# Designing an antibody against a Rhodobacterales coiled-coil protein

The target is a coiled coil domain-containing protein from Rhodobacterales, and the sequence used here may be just one domain of it. Its site is a helical surface rich in charged and polar side chains, with a few nonpolar ones among them.

Target sequence: MMDKDTYEKKLQAQLDQWQAEIEKLQAQAREATADMQGKYQEQIRELREKRDEMEAQYRKIHAAGADAWQDFKTGADKAWDDMATAMKSAWSRFG

Starting antibody Fv: VH: QVQLQESGPGLVAPSQSLSITCTVSGFSLTDYSVNWVRQPPGKGLEWLGMINLADIEQYNSALKSRLSISKDNSKSQVFLKMNSLHTDDTARYYCARTVMLIMDYWGQGTTLTVSS VL: DIVLTQSPASLSASVGETVTITCRASGNIDDYLAWYQQKQGKSPQLLVYYADALADGVPSRFSGSGSGTQYSLKINSLQPEDFGSYYCQHYNDFPYTFGGGTKLEIK

Computed backbone of the complex, before any changes:
């Protein structure tokens, strides 16, 4: 079973990596045609919403004690899966 | 221990170019983004730009035409370059690490004076 | 670009008092707001992020609040070490911008 600190570092690292990918999509959007810019912005909005949910789960785990943090793990895992799915969809669509 | 340290020329003439280096330790530039922020004497903070862990650059809108940020991951260095300096560019220049969108560790800053 | 307007620009208060500093954004920033403290001659230090989350090691007498375009930093029971300058900063989208700052001085 992964401990709290290791799990938190995993969440933090993955959030930073996905944020860098969102920023890459934002840069692509600035160079896109007017028609495509709307599609990029819609996708970026969705990714930011899922990132926000994962950040909220990270904050719950960070605030929890070493004995209680696992109560929040299911929510964090779901937010992780939702973000991973959305990110894969974005790259399939725009990559 | 996370540390960032800025180094630069100190004094530069107007119309010349600035190059400031941020040397980092205690973390890898492949894992974290770095921002540049400046503060003119007696004034507030102004965000200049950033380079993320995937080499994507972002810049202050008003300064974009004069700024360039780059890095060398193997040397643990981030570089800020600014062209066409004027006296209004006199400031303390900071680099700061970003985690989860937040500037959590800052360097001590280095002072640039632009004067004839 | 989002403009952040801080008020007041300066504030005098005594140890033990409670103060509130405000930050108004020119557009919705969706709680992507941080507060920094800067003591004279020192680098800024993060106090609050995501509008109301305290950074590690920050005393509980500090609290952030707000949403949309209106945000506040409250300091309960001021201590001598709290005097200095305070800045809000948004990170909703690029470019990031800072507020003009609030200088908190001892009365």
């Amino acid at each position: 079973m992964m401990d709290k600190d290791t799990y938190e570092k995993k969440l933090q690292a993955q959030l930073d990596q996905w944020q860098a990918e969102i920023e890459k999509l934002q840069a692509q959007a600035r160079e896109a045609t007017a028609d495509m810019q709307g599609k990029y912005q819609e996708q970026i909005r969705e990714l930011r919403e899922k990132r926000d949910e994962m950040e909220a789960q990270y904050r719950k785990i960070h605030a929890a004690g070493a004995d209680a943090w696992q109560d929040f793990k299911t929510g964090a895992d779901k937010a992780w899966d939702d973000m991973a799915t959305a990110m894969k969809s974005a790259w399939s669509r725009f990559g | 221990q996370v540390q960032l340290q800025e180094s630069g020329p100190g004094l530069v003439a107007p119309s010349q170019s600035l190059s400031i280096t941020c040397t980092v330790s205690g973390f890898s530039l492949t894992d974290y983004s770095v921002n540049w922020v400046r503060q003119p004497p007696g004034k507030g903070l102004e965000w200049l730009g950033m380079i993320n862990l995937a080499d994507i650059e972002q810049y202050n809108s008003a300064l974009k035409s004069r700024l360039s940020i780059s890095k060398d991951n193997s040397k643990s260095q981030v570089f800020l370059k600014m062209n066409s300096l004027h006296t209004d560019d006199t400031a303390r220049y900071y680099c700061a690490r970003t985690v989860m969108l937040i500037m959590d560790y800052w360097g001590q800053g280095t002072t640039l004076t632009v004067s004839s | 670009d989002i403009v952040l307007t801080q008020s007041p620009a300066s504030l005098s208060a005594s140890v033990g008092e409670t103060v509130t500093i405000t930050c108004r954004a020119s557009g919705n920033i969706d709680d992507y707001l941080a507060w920094y403290q800067q003591k004279q001659g020192k680098s800024p230090q993060l106090l609050v992020y995501y509008a109301d989350a305290l950074a590690d090691g920050v005393p509980s007498r500090f609290s952030g609040s707000g949403s949309g375009t209106q945000y506040s930093l409250k300091i309960n029971s001021l201590q001598p070490e709290d005097f200095g300058s305070y800045y809000c900063q948004h990170y909703n989208d690029f470019p990031y911008t800072f507020g003009g700052g609030t200088k908190l001085e001892i009365k």

Antibody residues are marked VH or VL, and numbering runs sequentially along each chain, not by an antibody scheme. All structures and binding outcomes here are computed, not measured.

## CDR-H3 and the light-chain loops

What does VH Val99→Ile do to the starting design?

Prediction: The variant scores far below it. Val99, in CDR-H3, rests against target Gln12, whereas the isoleucine variant cannot be placed reliably on the target. The extra carbon may fit poorly on a branched side chain, but no contacts confirm this.

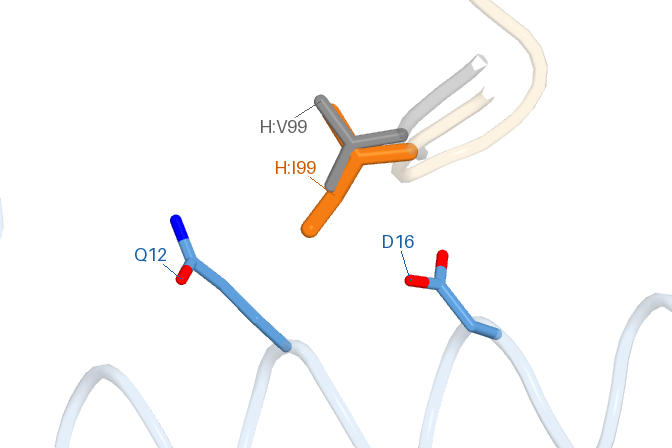
VH Val99→Ile near target Gln12 and Asp16, with the old side chain gray, the new one orange and target residues blue. In every panel, a dashed line is a polar contact in that particular model; only those that persist from model to model count as bonds in the text.

How does VL Ala53→Leu fare?

Prediction: It is predicted to bind much more weakly than the start. Ala53, in CDR-L2, only grazes target Arg59. Leucine yields no trustworthy complex, so this edge of the interface may not accommodate its bulk.

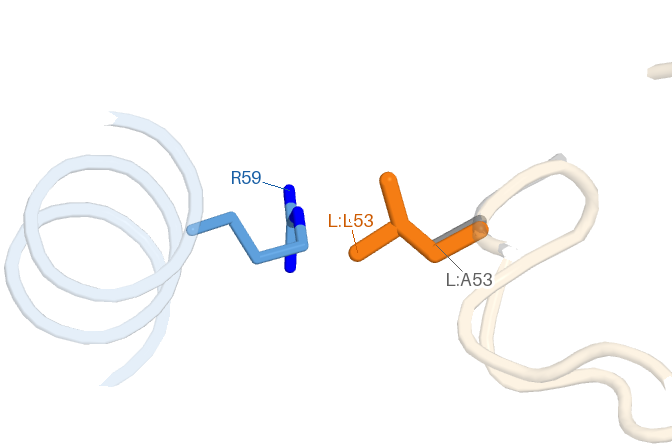
VL Ala53→Leu, laid onto the earlier design's pose, beside target Arg59.

What follows from VL Tyr32→Glu?

Prediction: Modelled binding is far worse than at the start. This CDR-L1 tyrosine hydrogen-bonds to target Arg51 and Asp52, and with glutamate the binding mode becomes uncertain. An acid might suit Arg51, but it gives up the ring and could repel Asp52.

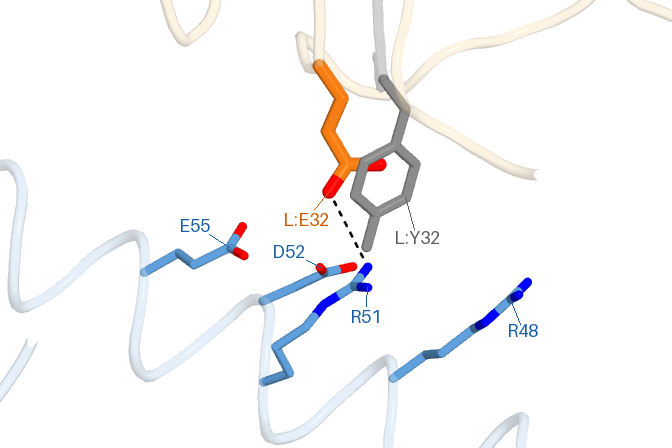
VL Tyr32→Glu with target Arg48, Arg51, Asp52 and Glu55.

What is the effect of VL Tyr50→His?

Prediction: This variant is predicted to bind much more tightly and becomes the best design so far. Tyr50, in CDR-L2, lies against target Arg59. Histidine keeps that contact and adds a hydrogen bond, probably because its smaller ring puts a nitrogen within reach of the arginine. Elsewhere, VH Leu101 gains contact with target Arg51, while VH Leu53 loses target Gln17.

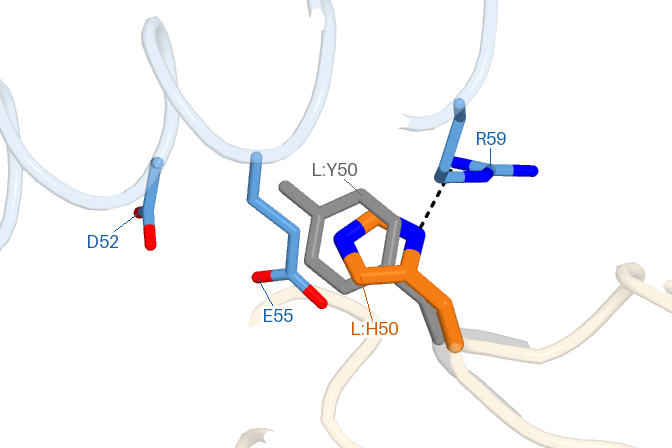
VL Tyr50→His with target Asp52, Glu55 and Arg59.

## The heavy-chain loops

With VL His50 carried forward, how does VH Leu101→Phe compare?

Prediction: It scores far below the best design so far. Leu101, in CDR-H3, sits against target Gln19 and Arg51. The phenylalanine variant has no dependable placement, suggesting that a rigid ring fits badly between these long polar side chains.

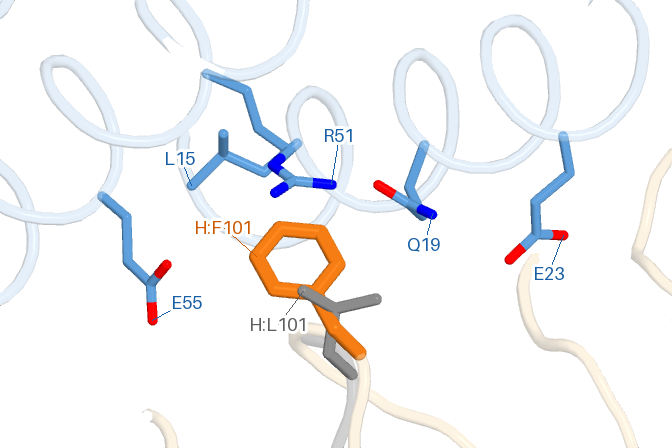
VH Leu101→Phe with target Leu15, Gln19, Glu23, Arg51 and Glu55.

What happens with VH Asn52→Gly?

Prediction: Much weaker binding is expected. Asn52, in CDR-H2, touches target Ala20 and hydrogen-bonds to Glu23. Glycine has no side chain for either role and may also loosen the loop. No convincing complex emerges.

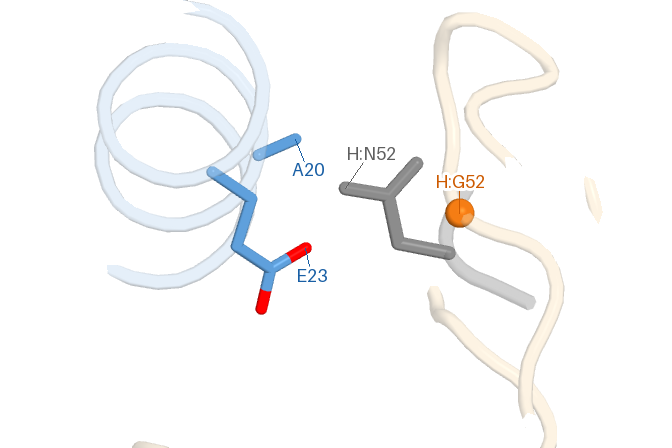
VH Asn52→Gly beside target Ala20 and Glu23.

And with VH Asn52→Ser?

Prediction: This variant also scores far below the best design so far, and its position on the target is unresolved. Serine can form hydrogen bonds, but it may be too short to reach target Glu23 while touching Ala20, as asparagine does.

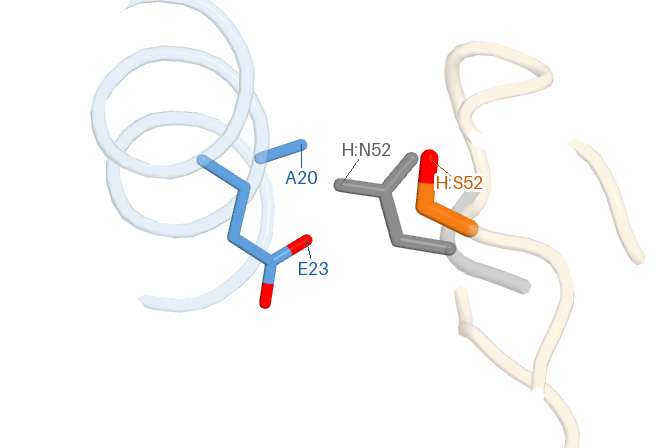
VH Asn52→Ser beside target Ala20 and Glu23.

Where does VH Tyr32→Gly leave the design?

Prediction: It scores about the same, and the edit is not kept. This CDR-H1 tyrosine only brushes target Gln12 and Asp16, and glycine makes no consistent contact. VL Tyr32 gains contact with target Arg48, while VH Ile56 and VL His50 lose their packing against target Glu23 and Arg59, respectively. The removed ring seems to contribute little at this stage.

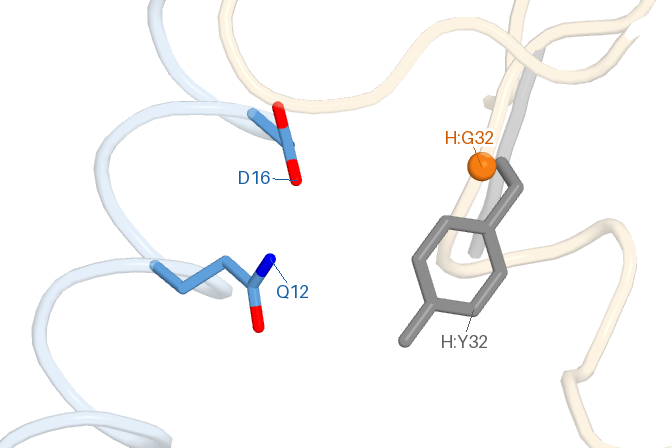
VH Tyr32→Gly near target Gln12 and Asp16.

How does VH Asn52→His turn out?

Prediction: It is predicted to bind far worse. Asparagine's contacts with target Ala20 and Glu23 give way to an uncertain complex. Histidine can donate a hydrogen bond too, but its ring may be too large or poorly angled so close to the helix.

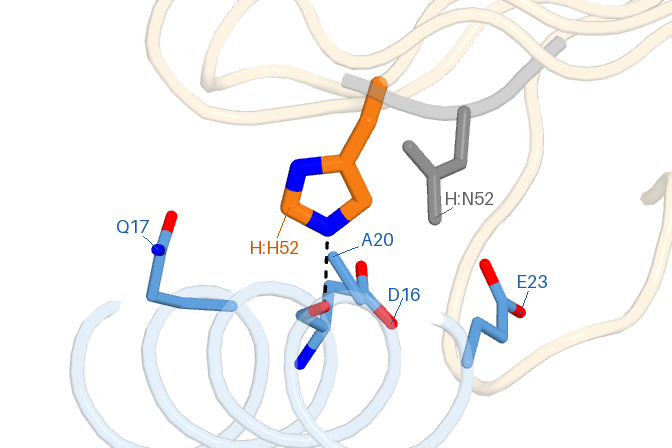
VH Asn52→His with target Asp16, Gln17, Ala20 and Glu23.

What about the neighboring edit, VH Leu53→His?

Prediction: The variant falls far below the best design so far. Leu53 lies over target Asp16 and Ala20, one helical turn apart, and the histidine variant cannot be positioned with confidence. Alanine's exposed methyl group plausibly favors an aliphatic partner over a polar ring.

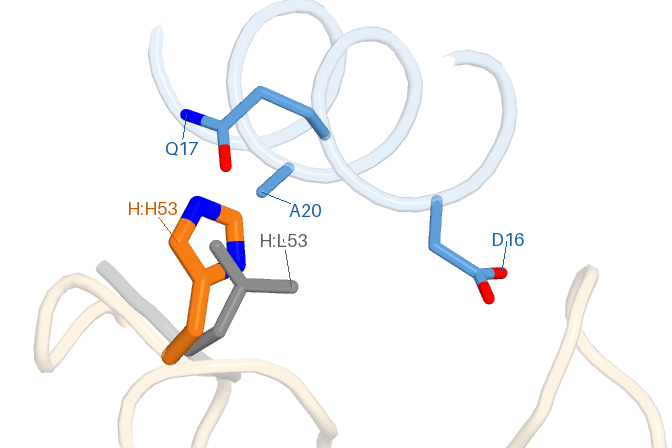
VH Leu53→His, laid onto the earlier design's pose, with target Asp16, Gln17 and Ala20.

## Around the target's arginines

What does VL Tyr32→Phe do?

Prediction: It is predicted to bind much more weakly. Tyrosine hydrogen-bonds to target Arg51 and Asp52 and also presses against Asp52, whereas phenylalanine leaves the binding mode unsettled. Only the hydroxyl is removed, which points to its polar contacts as important.

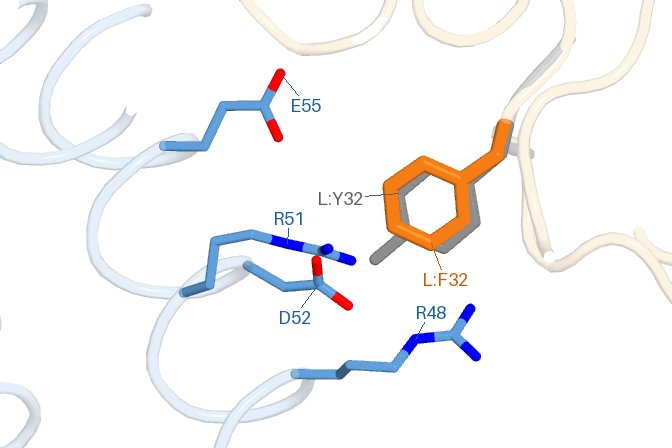
VL Tyr32→Phe, laid onto the earlier design's pose, with target Arg48, Arg51, Asp52 and Glu55.

How does the design respond to VH Gln58→Glu?

Prediction: The variant scores above the best design so far and replaces it. Gln58, in CDR-H2, hydrogen-bonds to target Arg30 in the starting design, but by now only skims Gln26 and Arg30. Glutamate, similar in size but negatively charged, forms a salt bridge with Arg30, the likely source of the gain. VH Tyr32 and VL Tyr32 also settle against target Asp16 and Arg48, respectively. VH Ile56 loses its packing with target Glu23, as does VL His50 with target Arg59.

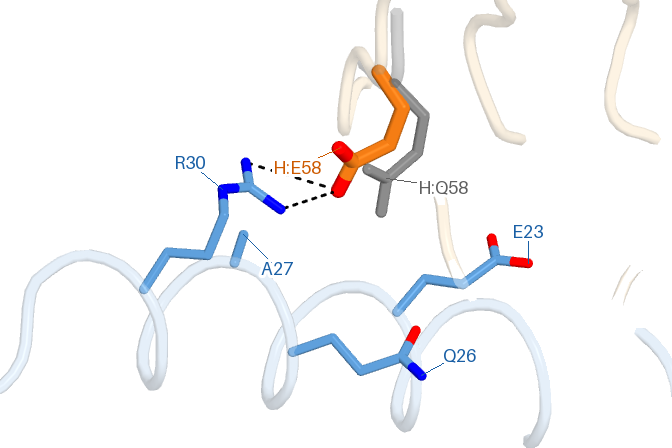
VH Gln58→Glu with target Glu23, Gln26, Ala27 and Arg30.

With VH Glu58 also in place, what comes of VL His50→Trp?

Prediction: Binding is predicted to be worse, so histidine stays. In this background His50 makes only glancing contact with target Arg59. Tryptophan lies against both Asp52 and Arg59, while VH Tyr32 loses target Asp16. As with tyrosine here, a larger ring seems to suit this charged patch less well, even though it touches more.

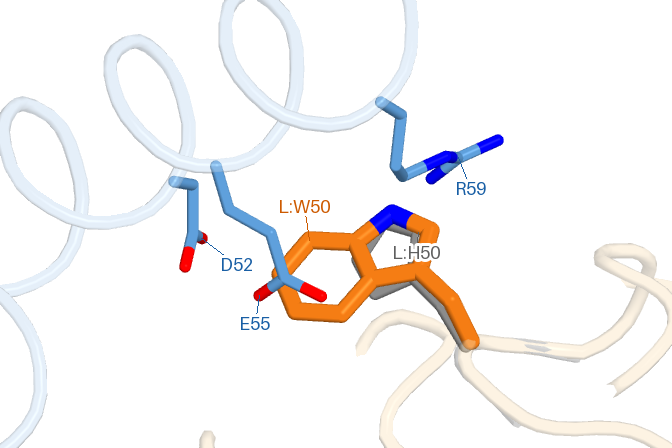
VL His50→Trp with target Asp52, Glu55 and Arg59.

## The hydrogen bonds of CDR-H2 and CDR-L1

How does VH Asn52→Tyr compare?

Prediction: It scores far below the best design so far. No reliable arrangement replaces asparagine's contacts with target Ala20 and Glu23. Smaller and larger replacements alike fare badly, suggesting that both the size and the bonding geometry of the amide matter.

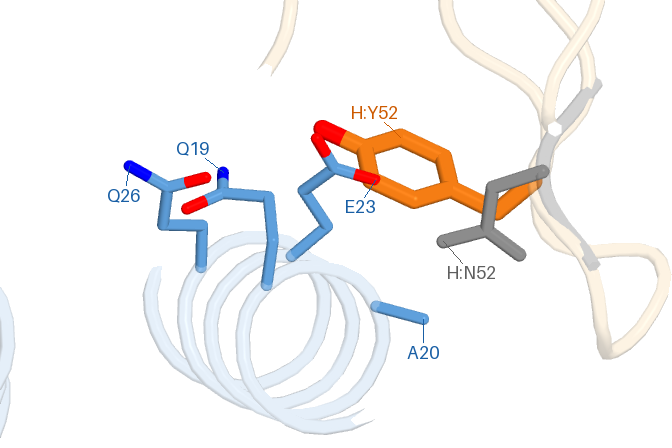
VH Asn52→Tyr, laid onto the earlier design's pose, with target Gln19, Ala20, Glu23 and Gln26.

What is the outcome of VL Tyr32→Trp?

Prediction: Far weaker binding is predicted. Tyrosine now rests against target Arg48 and Asp52 and hydrogen-bonds to Arg51 and Asp52. The tryptophan complex is too uncertain to read, but a bulkier ring without a hydroxyl probably cannot reproduce that network.

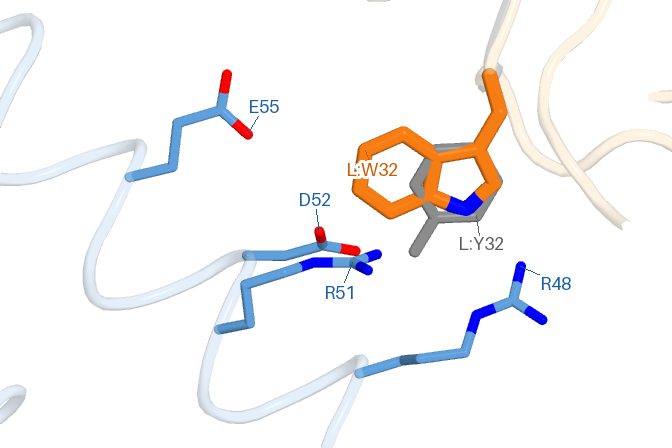
VL Tyr32→Trp, laid onto the earlier design's pose, with target Arg48, Arg51, Asp52 and Glu55.

How does VL Tyr32→Phe fare in the design carrying VH Glu58?

Prediction: Again it scores far below the best design so far, without a credible placement. Phenylalanine lacks the hydroxyl for bonding to target Arg51 and Asp52, and the salt bridge gained elsewhere apparently does not compensate.

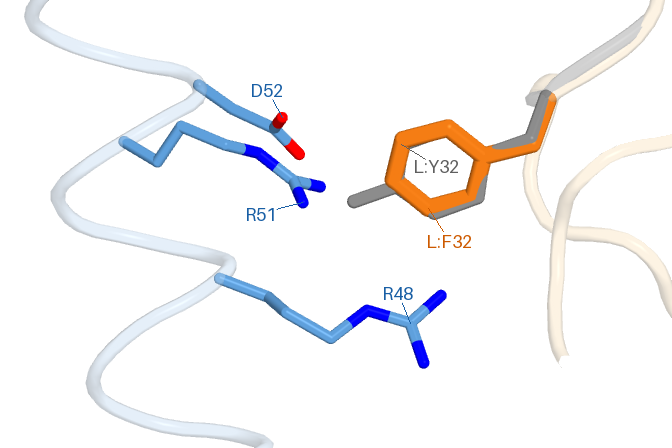
VL Tyr32→Phe, laid onto the earlier design's pose, with target Arg48, Arg51 and Asp52.

## CDR-H3 against the helices

What does VH Leu101→Arg bring?

Prediction: It is predicted to bind more tightly and becomes the best design so far. Arginine keeps leucine's contacts with target Gln19 and Arg51 and adds a salt bridge to Glu55. Its flexible chain may fit where phenylalanine's ring does not, and the bridge appears to outweigh the nearby positive charge of Arg51.

The surroundings shift too. VL Tyr32 trades its hydrogen bond to target Arg51 for one to Glu55 and loses contact with Arg48. VH Leu53 gains contact with target Asp16 as VH Tyr32 loses it, and VH Ile56 regains target Glu23.

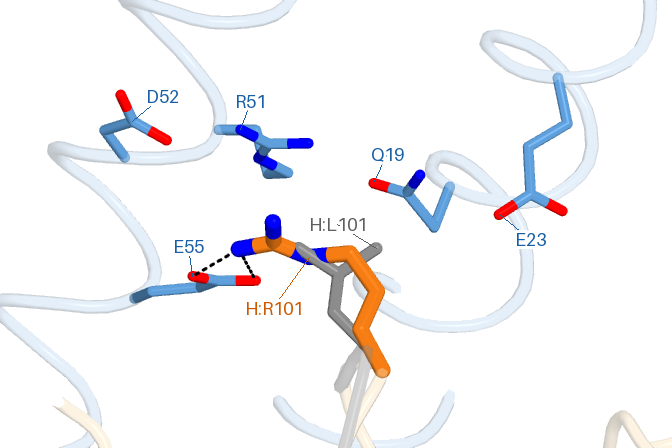
VH Leu101→Arg with target Gln19, Glu23, Arg51, Asp52 and Glu55.

With VH Arg101 retained, what does VH Val99→Glu do?

Prediction: Computed binding is essentially unchanged, and valine stays. Both side chains lean on target Gln12, and the acid gains no salt bridge. Since the longer glutamate is tolerated, size alone is unlikely to explain the isoleucine result. Branching or the changed background may matter, but the contacts do not settle it.

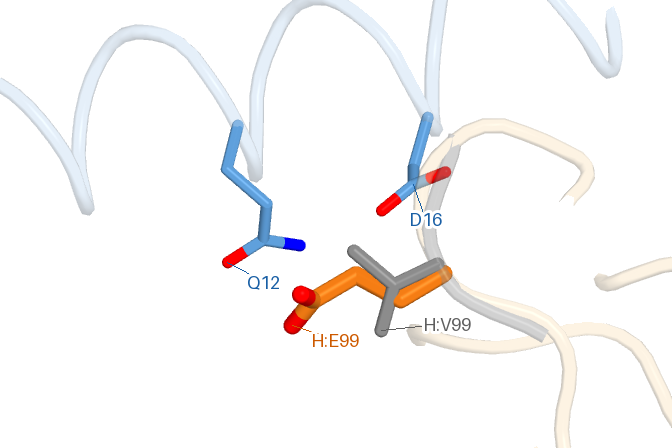
VH Val99→Glu near target Gln12 and Asp16.

## The whole interface

The best design overall carries VL Tyr50→His / VH Gln58→Glu / VH Leu101→Arg and is predicted to bind far better than the start.

Final sequence: VH: QVQLQESGPGLVAPSQSLSITCTVSGFSLTDYSVNWVRQPPGKGLEWLGMINLADIEEYNSALKSRLSISKDNSKSQVFLKMNSLHTDDTARYYCARTVMRIMDYWGQGTTLTVSS VL: DIVLTQSPASLSASVGETVTITCRASGNIDDYLAWYQQKQGKSPQLLVYHADALADGVPSRFSGSGSGTQYSLKINSLQPEDFGSYYCQHYNDFPYTFGGGTKLEIK

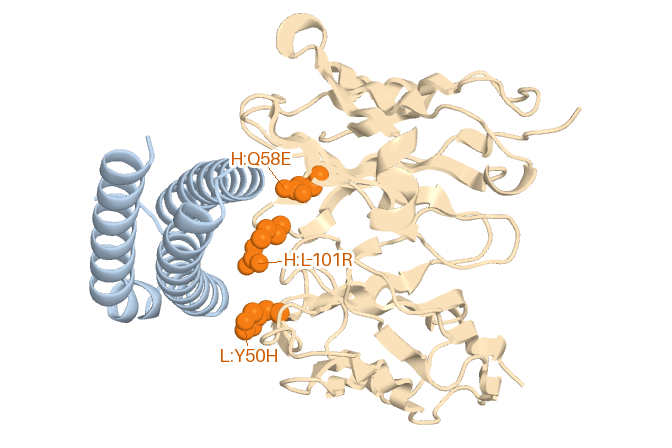
The whole final complex, with the target pale blue, the antibody pale orange and side chains that differ from the start as orange spheres.

The predictions favor a binder that matches the target's charged residues with specific partners: an acid at VH 58 for target Arg30, a long, flexible base at VH 101 for target Glu55, and a compact hydrogen-bonding ring at VL 50 for target Arg59. They also favor keeping VH Asn52, whose amide reaches target Glu23, and VL Tyr32, which ends up bonded to target Asp52 and Glu55. Neither tolerates any replacement tried.

Nonpolar side chains supply the packing. VH Leu53 covers target Asp16 and Ala20, and VH Met100 lies among target Gln12, Leu15, Glu55 and Tyr58, while VH Ile56 and VL Phe94 both meet target Glu23. Those last three antibody positions are untested, so their value is inferred from contacts alone. There is some latitude at VH 32, which accepts glycine, and at VH 99, which accepts glutamate.

The predictions argue against isoleucine at VH 99, leucine at VL 53, histidine at VH 53, phenylalanine at VH 101 and large rings at VL 50. On this helical surface, they favor a well-placed charge or hydrogen bond over added nonpolar bulk.